The target is a STAS domain-containing protein from Streptomyces.

Target sequence: MTIEPSAGPDELLLSLAGDLDYETADEALASVRRTLEERAGLGVLRLDCRKLDLVDSMGLSVLLQIHRLAGRSGMGFHLDNPSPTLVRLLEITGTYEHLTSPGDGNHP

Starting nanobody, numbered sequentially along the chain: QLQLVESGGGLVQAGGSMRLSCAASGSVSNYFMGWHRQAPGKQRELVAAIVNDYTFDDDSVKGRFTISRDNTKNTVYLQMNSLKVEDTAVYYCARDGGRNVEYLYWGQGTQVTVSS

Computed backbone of the complex, before any changes:
């Protein structure tokens, strides 16, 4: 599991690669938290999922926590390029709309 | 096959509280566990979930509903406070299928009716 940050005008892009599962979840979340702390003050967080492979229930937990973390930091949130398998996970759990909205669902 | 049985629904006045239970025939630890609801004429929607001790509540119930679980009793709960007429629905408990999440197991549902 690798997370590669890059930044644009008022946004932070995190490119996710590999598996997000029970083995990688804790370090993935810790890595995102550190990156957000280092690059505070941006308006939008984007997760690029083009190279993301397996996501299990623990991986879903991480995506939900990143979404909450972005909201608490005053950032919009976008989940870009989810695979059909990831989309199915989000749809069957009912989390799709929450994770694919601009992040305004958690803002006051 | 995993069995999920909801209980605790019924009639309650607006502003009241109610606790739903979901008894599982198998483990509820380390799974996605969700409470979904379906109001008449509407699609089923997730209102609260617990996974890896992380809890989520939908904006429509923000701060009013709390999901919890007791792993020793294989039971998941939904505490519903400050109930509104709009919360009237059949409430369903769900659990994912495990490592390869391709489907959910569903209970039969319990009716919650909130009167003004």
């Amino acid at each position: 599991m690798t997370i590669e940050p890059s930044a644009g005008p008022d946004e932070l892009l995190l490119s996710l690669a590999g598996d997000l599962d029970y083995e990688t979840a804790d370090e993935a979340l810790a890595s995102v938290r550190r990156t957000l702390e280092e690059r505070a003050g941006l308006g939008v967080l984007r997760l690029d999922c083009r190279k993301l492979d397996l996501v299990d229930s623990m991986g879903l937990s991480v995506l939900l926590q990143i979404h909450r973390l972005a909201g608490r930091s005053g950032m919009g949130f976008h989940l870009d390029n989810p695979s059909p398998t990831l989309v199915r996970l989000l749809e069957i759990t009912g989390t799709y709309e929450h994770l694919t909205s601009p992040g305004d669902g958690n803002h006051p | 096959q995993l069995q999920l049985v909801e209980s605790g629904g019924g009639l309650v006045q607006a502003g009241g509280s109610m606790r739903l239970s979901c008894a599982a025939s198998g483990s509820v630890s380390n799974y996605f566990m969700g409470w979904h609801r379906q109001a008449p004429g509407k699609q089923r929607e997730l209102v609260a979930a617990i996974v890896n001790d992380y809890t989520f509540d939908d904006d429509s119930v923000k701060g009013r509903f709390t999901i919890s679980r007791d792993n020793t009793k294989n039971t998941v709960y939904l505490q519903m406070n400050s109930l509104k007429v709009e919360d009237t629905a059949v409430y369903y408990c769900a659990r994912d299928g495990g490592r390869n999440v391709e489907y959910l197991y569903w209970g039969q549902g319990t009716q919650v009716t909130v009167s003004s």

All structures and binding outcomes here are computational predictions, and none has been measured.

What does F32N do in the binder's CDR1? Predicted affinity is much lower. Phe32 rests against the target's Leu60 and Thr93, and a small, polar asparagine probably cannot cover that patch as the ring does. The mutant cannot be placed reliably on the target, so its own contacts are unknown.

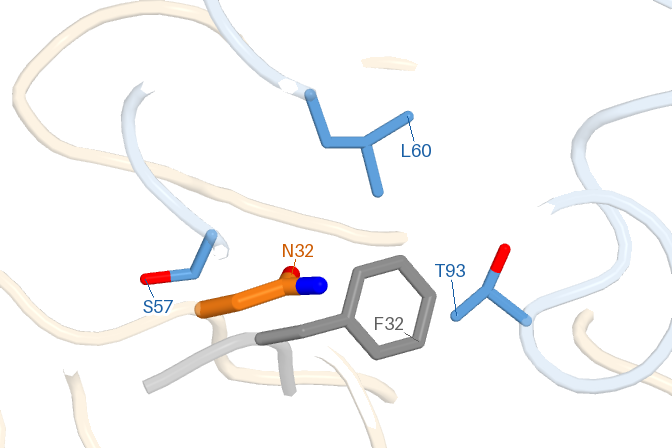
F32N near target Ser57, Leu60 and Thr93, with the old side chain in gray, the new one in orange and target residues in blue. These views use one predicted model apiece and draw its polar contacts as dashes; some don't hold up in repeat predictions, and the text doesn't count them.

How about F32L, together with R99K in CDR3? This mutant is also predicted to bind far worse than the start, and its position is uncertain. Arg99 only grazes the target's Tyr22 and Asp56, and lysine keeps its charge. That makes the lost Phe32 ring the likelier cause, although the two substitutions are not tested apart.

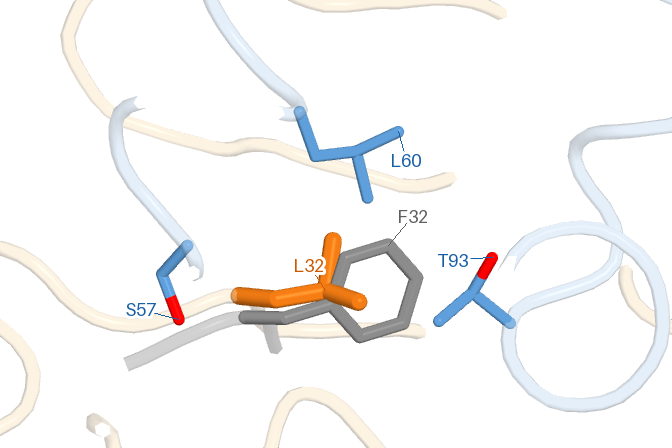
F32L beside target Ser57, Leu60 and Thr93.

What happens with Y54S in CDR2 and V101F in CDR3? The modelled interface deteriorates sharply. Tyr54 lies along the target's helical Leu64, Gln65 and Arg68, hydrogen bonding to Arg68 and the Leu64 backbone, whereas serine touches and bonds with Gln65 alone. Phe101 keeps valine's contact with target Leu89 and adds Asp56, Ser57, Leu60 and Thr93. Those additions may fail to repay the lost tyrosine, or may themselves crowd the site.

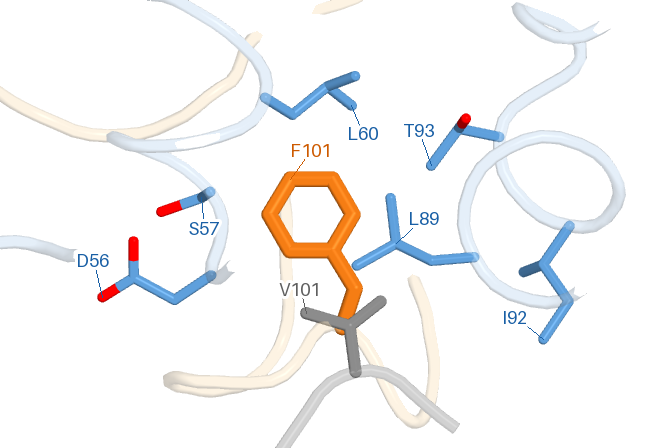
V101F among target Asp56, Ser57, Leu60, Leu89, Ile92 and Thr93.

Does Y103W in CDR3 make a difference? It lowers predicted affinity. Tyr103 merely brushes target Ile92, while tryptophan presses against Ile92 and Thr93 and hydrogen bonds to the Ile92 backbone. But the whole binder shifts. New bonds form to target Ser57 and Ser61, while binder Tyr54 and Thr55 lose theirs to Arg68, so the larger ring appears to cost more than it gains.

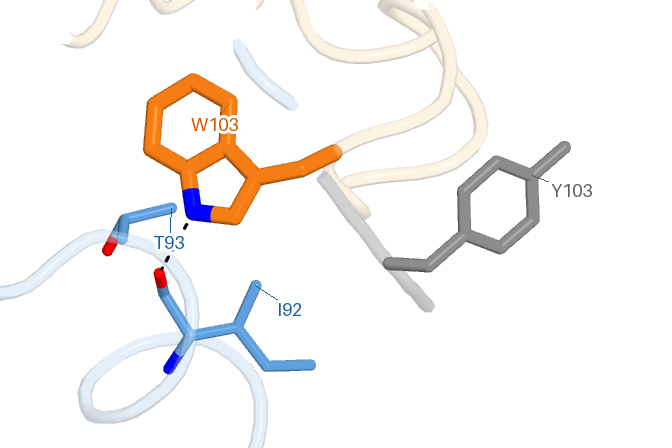
Y103W next to target Ile92 and Thr93.

What comes of pairing T55Y in CDR2 with E102I in CDR3? Predicted affinity is about the same, and the starting design remains the current lead. Tyr55 preserves the backbone hydrogen bond to target Arg68 and reaches His107. Ile102 trades a backbone bond to target Arg88 for packing against Thr85, Arg88, Leu89 and Ile92, while binder Val101 loses contact with Leu89. The gains and losses may simply cancel.

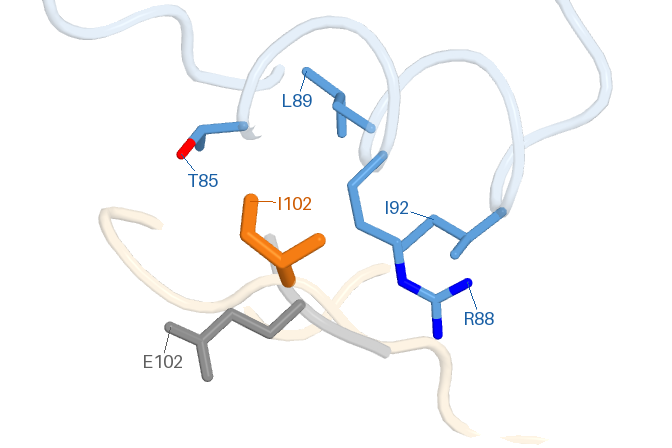
E102I with target Thr85, Arg88, Leu89 and Ile92.

How does the binder respond to different rings in CDR1 and CDR2, through F32H and Y54W? It is predicted to bind much worse, with no dependable arrangement on the target. Histidine may be too polar for the patch around target Leu60, or tryptophan too bulky beside Leu64 and Arg68. The pair cannot tell us which matters.

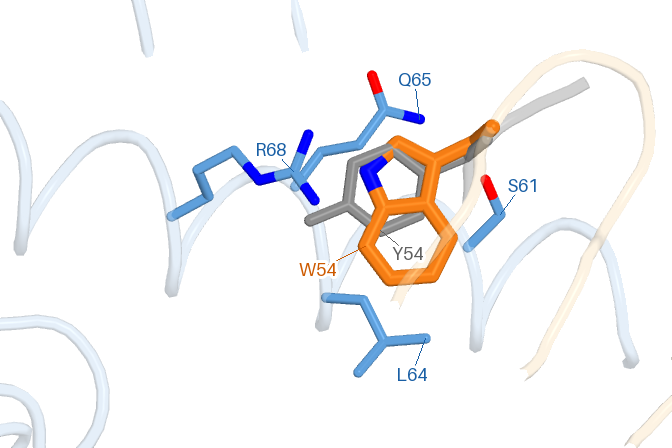
Y54W laid onto the earlier design's pose, near target Ser61, Leu64, Gln65 and Arg68.

What if Y54F and Y103F remove just two hydroxyl groups? Predicted affinity falls steeply, and the model cannot settle on a placement. Phe54 cannot make tyrosine's side-chain hydrogen bonds to target Leu64 and Arg68, which may matter in this background. Tyr103 has only a glancing contact with target Ile92, but it cannot be cleared of blame.

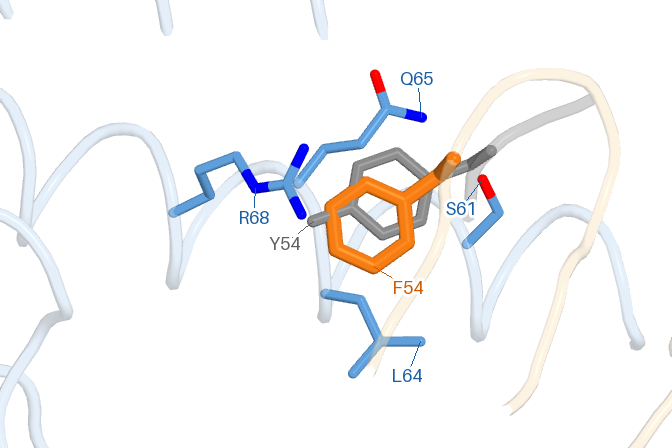
Y54F alongside target Ser61, Leu64, Gln65 and Arg68.

What does T55Q do on its own in CDR2? The modelled interface improves, and this mutant becomes the current lead. Position 55 keeps its backbone hydrogen bond to target Arg68, so its own contacts do not explain the gain. The effect may be indirect: binder Phe56 now meets target Leu64, and binder Arg99 bonds backbone to backbone with target Ser57. The gain comes despite binder Asp59 approaching the like-charged target Asp104.

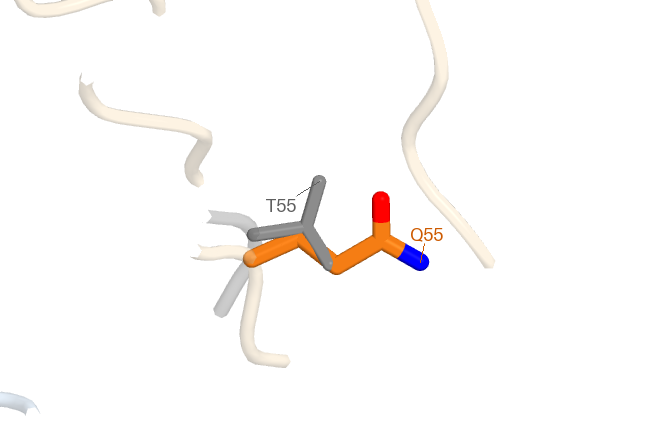
T55Q, with no target residue close enough to be drawn.

With Gln55 in place, how do V51I in CDR2 and G98R in CDR3 fare? Predicted affinity is far lower. Val51 touches target Ser57 and Ser61, whereas isoleucine meets Leu60 and Ser61. Arg98 only skims target Asp56 and Ser57, where glycine had no lasting contact, and binder Tyr54 loses its bond to Arg68. Either added bulk or the loss of glycine's flexibility could be disturbing the fit.

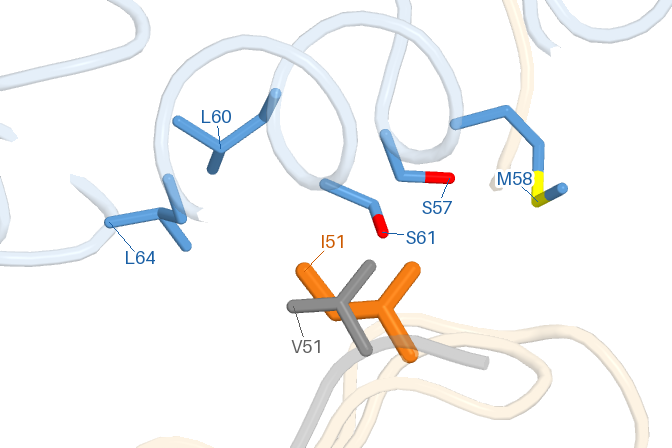
V51I among target Ser57, Met58, Leu60, Ser61 and Leu64.

And Y54F combined with V101P in CDR3? The mutant is predicted to bind worse than the current lead. Phe54 still lies against target Leu64, Gln65 and Arg68, but without the hydrogen bonds. Val101 sits against target Ser57, Leu89 and Ile92 in the lead, while proline makes only faint contacts, and binder Arg99 loses its backbone bond to Ser57. Both loops seem to loosen their hold.

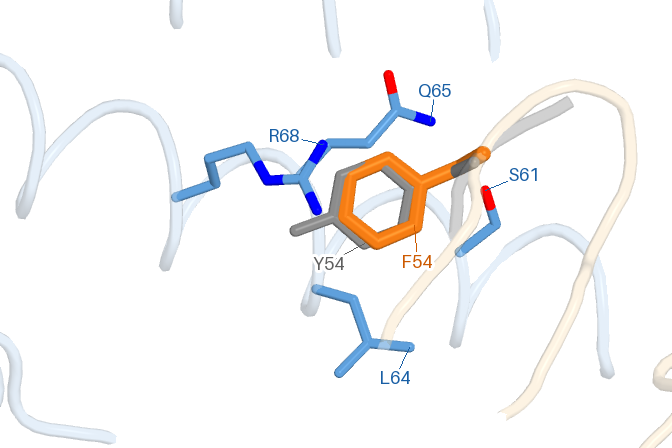
Y54F facing target Ser61, Leu64, Gln65 and Arg68.

Do two conservative CDR3 substitutions, V101L and Y103F, change anything? The modelled interface deteriorates badly, leaving no trustworthy structure to inspect. Leucine may fit poorly where valine meets target Ser57, Leu89 and Ile92. Alternatively, the Tyr103 hydroxyl may have a role that the residue's light contact with Ile92 does not reveal.

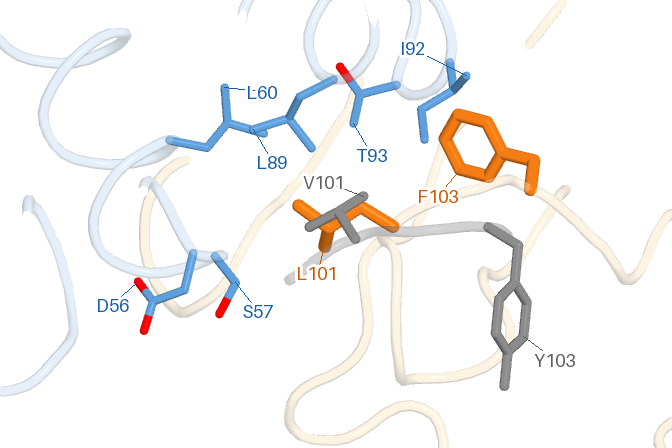
V101L and Y103F near target Asp56, Ser57, Leu60, Leu89, Ile92 and Thr93.

What about V101P with another CDR3 substitution, D96L? Predicted affinity is higher, and both join Gln55 in the current lead. Asp96 hardly reaches target Ser57 in the previous lead, but leucine nestles against Ser57, Leu89 and Thr93, plausibly suiting this partly greasy surface better than a charge. Pro101 now leans on target Asp56. Binder Arg99 loses its backbone bond to Ser57 while Phe32 gains one, and binder Leu104 picks up target Thr93.

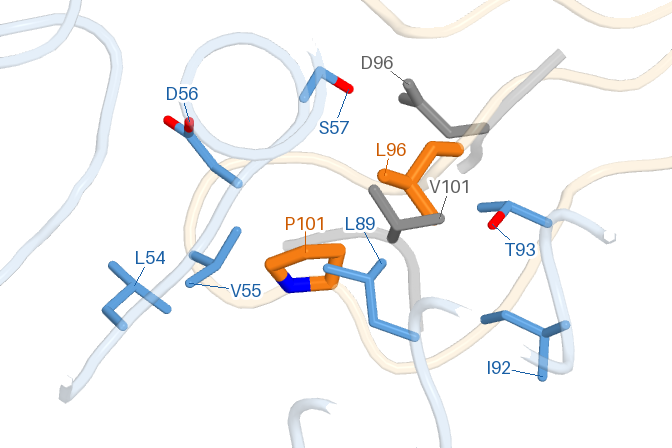
D96L and V101P with target residues including Asp56, Ser57, Leu89 and Thr93.

How does Y54F play out here, alongside R99Y in CDR3? This mutant is predicted to bind better and takes over as the current lead. Phe54 gives up the hydrogen bonds but stays against target Leu64, Gln65 and Arg68. Tyr99 just brushes target Leu54, much as arginine brushed Leu54 and Tyr22. These contacts do not account for the gain, and neither substitution can claim it alone, but the hydroxyl at 54 is evidently dispensable in this setting.

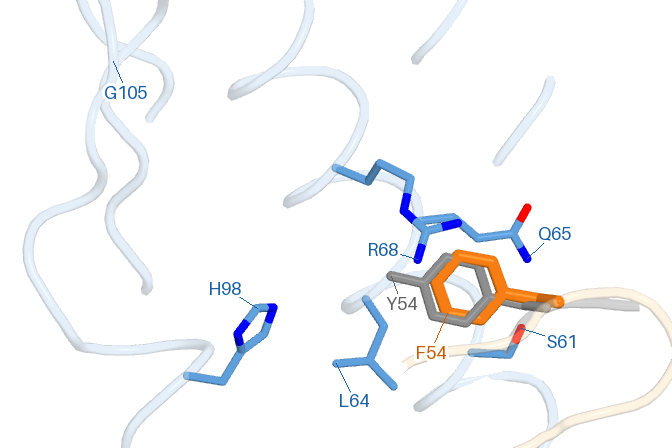
Y54F with target residues including Leu64, Gln65, Arg68 and His98.

What happens when L96D restores the original aspartate in CDR3? Predicted affinity drops a long way. Asp96 hydrogen bonds to target Ser57 but gives up leucine's contacts with Leu89 and Thr93, and binder Phe32 loses its hold on Ser57. This single substitution isolates the value of Leu96 in the current lead, and suggests that nonpolar packing is worth more here than a polar bond.

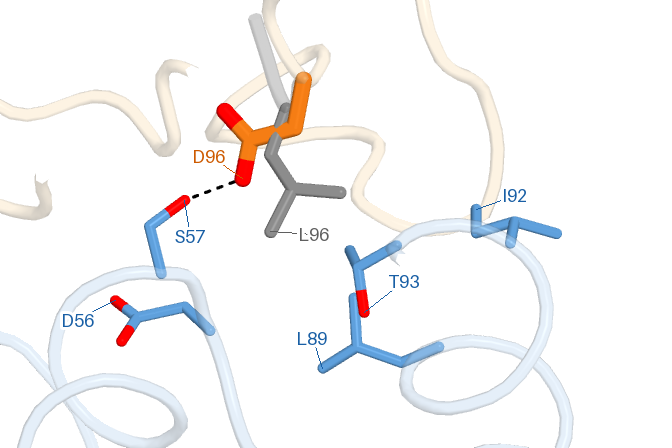
L96D beside target Asp56, Ser57, Leu89, Ile92 and Thr93.

What does an aromatic ring do there, in L96Y paired with Y103F? The mutant is predicted to bind far worse. Of leucine's target partners, Tyr96 retains only Thr93, and Phe103 loses even the light touch on Ile92. Binder Asn100, Pro101 and Leu104 also lose contacts. Tyrosine may be too large for the space, though Y103F could share responsibility.

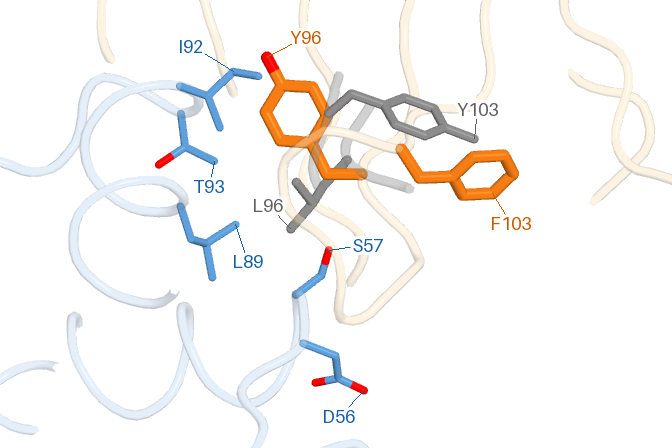
L96Y and Y103F near target Asp56, Ser57, Leu89, Ile92 and Thr93.

How does Y31K in CDR1 turn out? The modelled interface deteriorates, so the current lead stands. Both tyrosine and lysine only skim target Ser57, but binder Asn30, Phe32 and Asn100 lose their packing against target Met58, Ser57 and Leu54, respectively. Binder Val51 does pick up Met58. Tyr31 may serve mainly to position its neighbours.

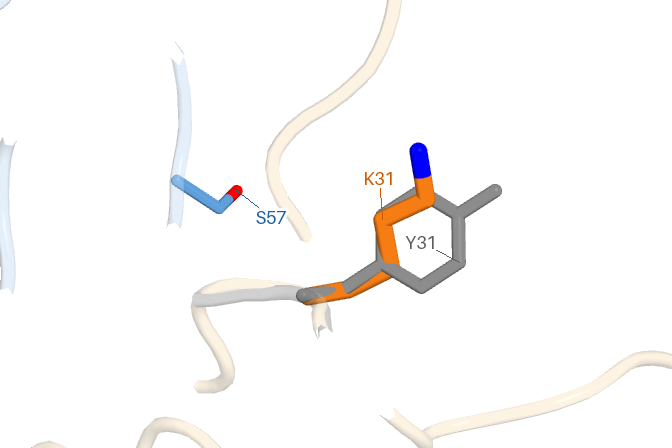
Y31K next to target Ser57.

The best design overall carries Y54F, T55Q, D96L, R99Y and V101P. It is predicted to bind far better than the start, and its interface is modelled with confidence.

Final sequence: QLQLVESGGGLVQAGGSMRLSCAASGSVSNYFMGWHRQAPGKQRELVAAIVNDFQFDDDSVKGRFTISRDNTKNTVYLQMNSLKVEDTAVYYCARLGGYNPEYLYWGQGTQVTVSS

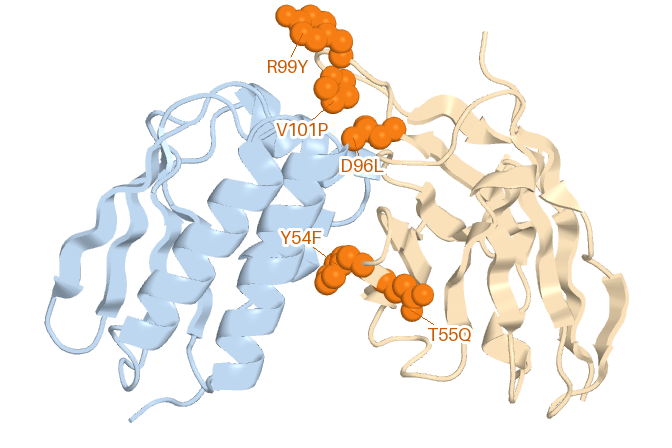
The whole final complex, with the target in pale blue, the binder in pale orange and the side chains that differ from the start as orange spheres.

For this target, the predictions favor well-fitted nonpolar side chains against the helical surface. The clearest cases are the binder's Phe32, covering target Ser57, Leu60, Thr93 and Thr95, and its Leu96, against Ser57, Leu89 and Thr93. In CDR2, they favor a phenylalanine or tyrosine at 54, depending on the other substitutions, lying along target Leu64, Gln65 and Arg68. Glutamine is preferred over threonine at 55, although the bond to Arg68 comes from the backbone. The binder's Asn30, Leu46, Val51, Phe56, Asn100, Pro101 and Leu104 complete the interface, with Pro101 succeeding only in the company of Leu96.

The predictions argue against asparagine at binder position 32, aspartate at 96, lysine at 31 and tryptophan at 103. Every mutant that replaces Phe32 or Tyr103 fares worse, though most carry a second substitution, so both are best kept. Extra bulk also calls for caution, since a larger side chain can gain contacts of its own while the modelled interface as a whole deteriorates.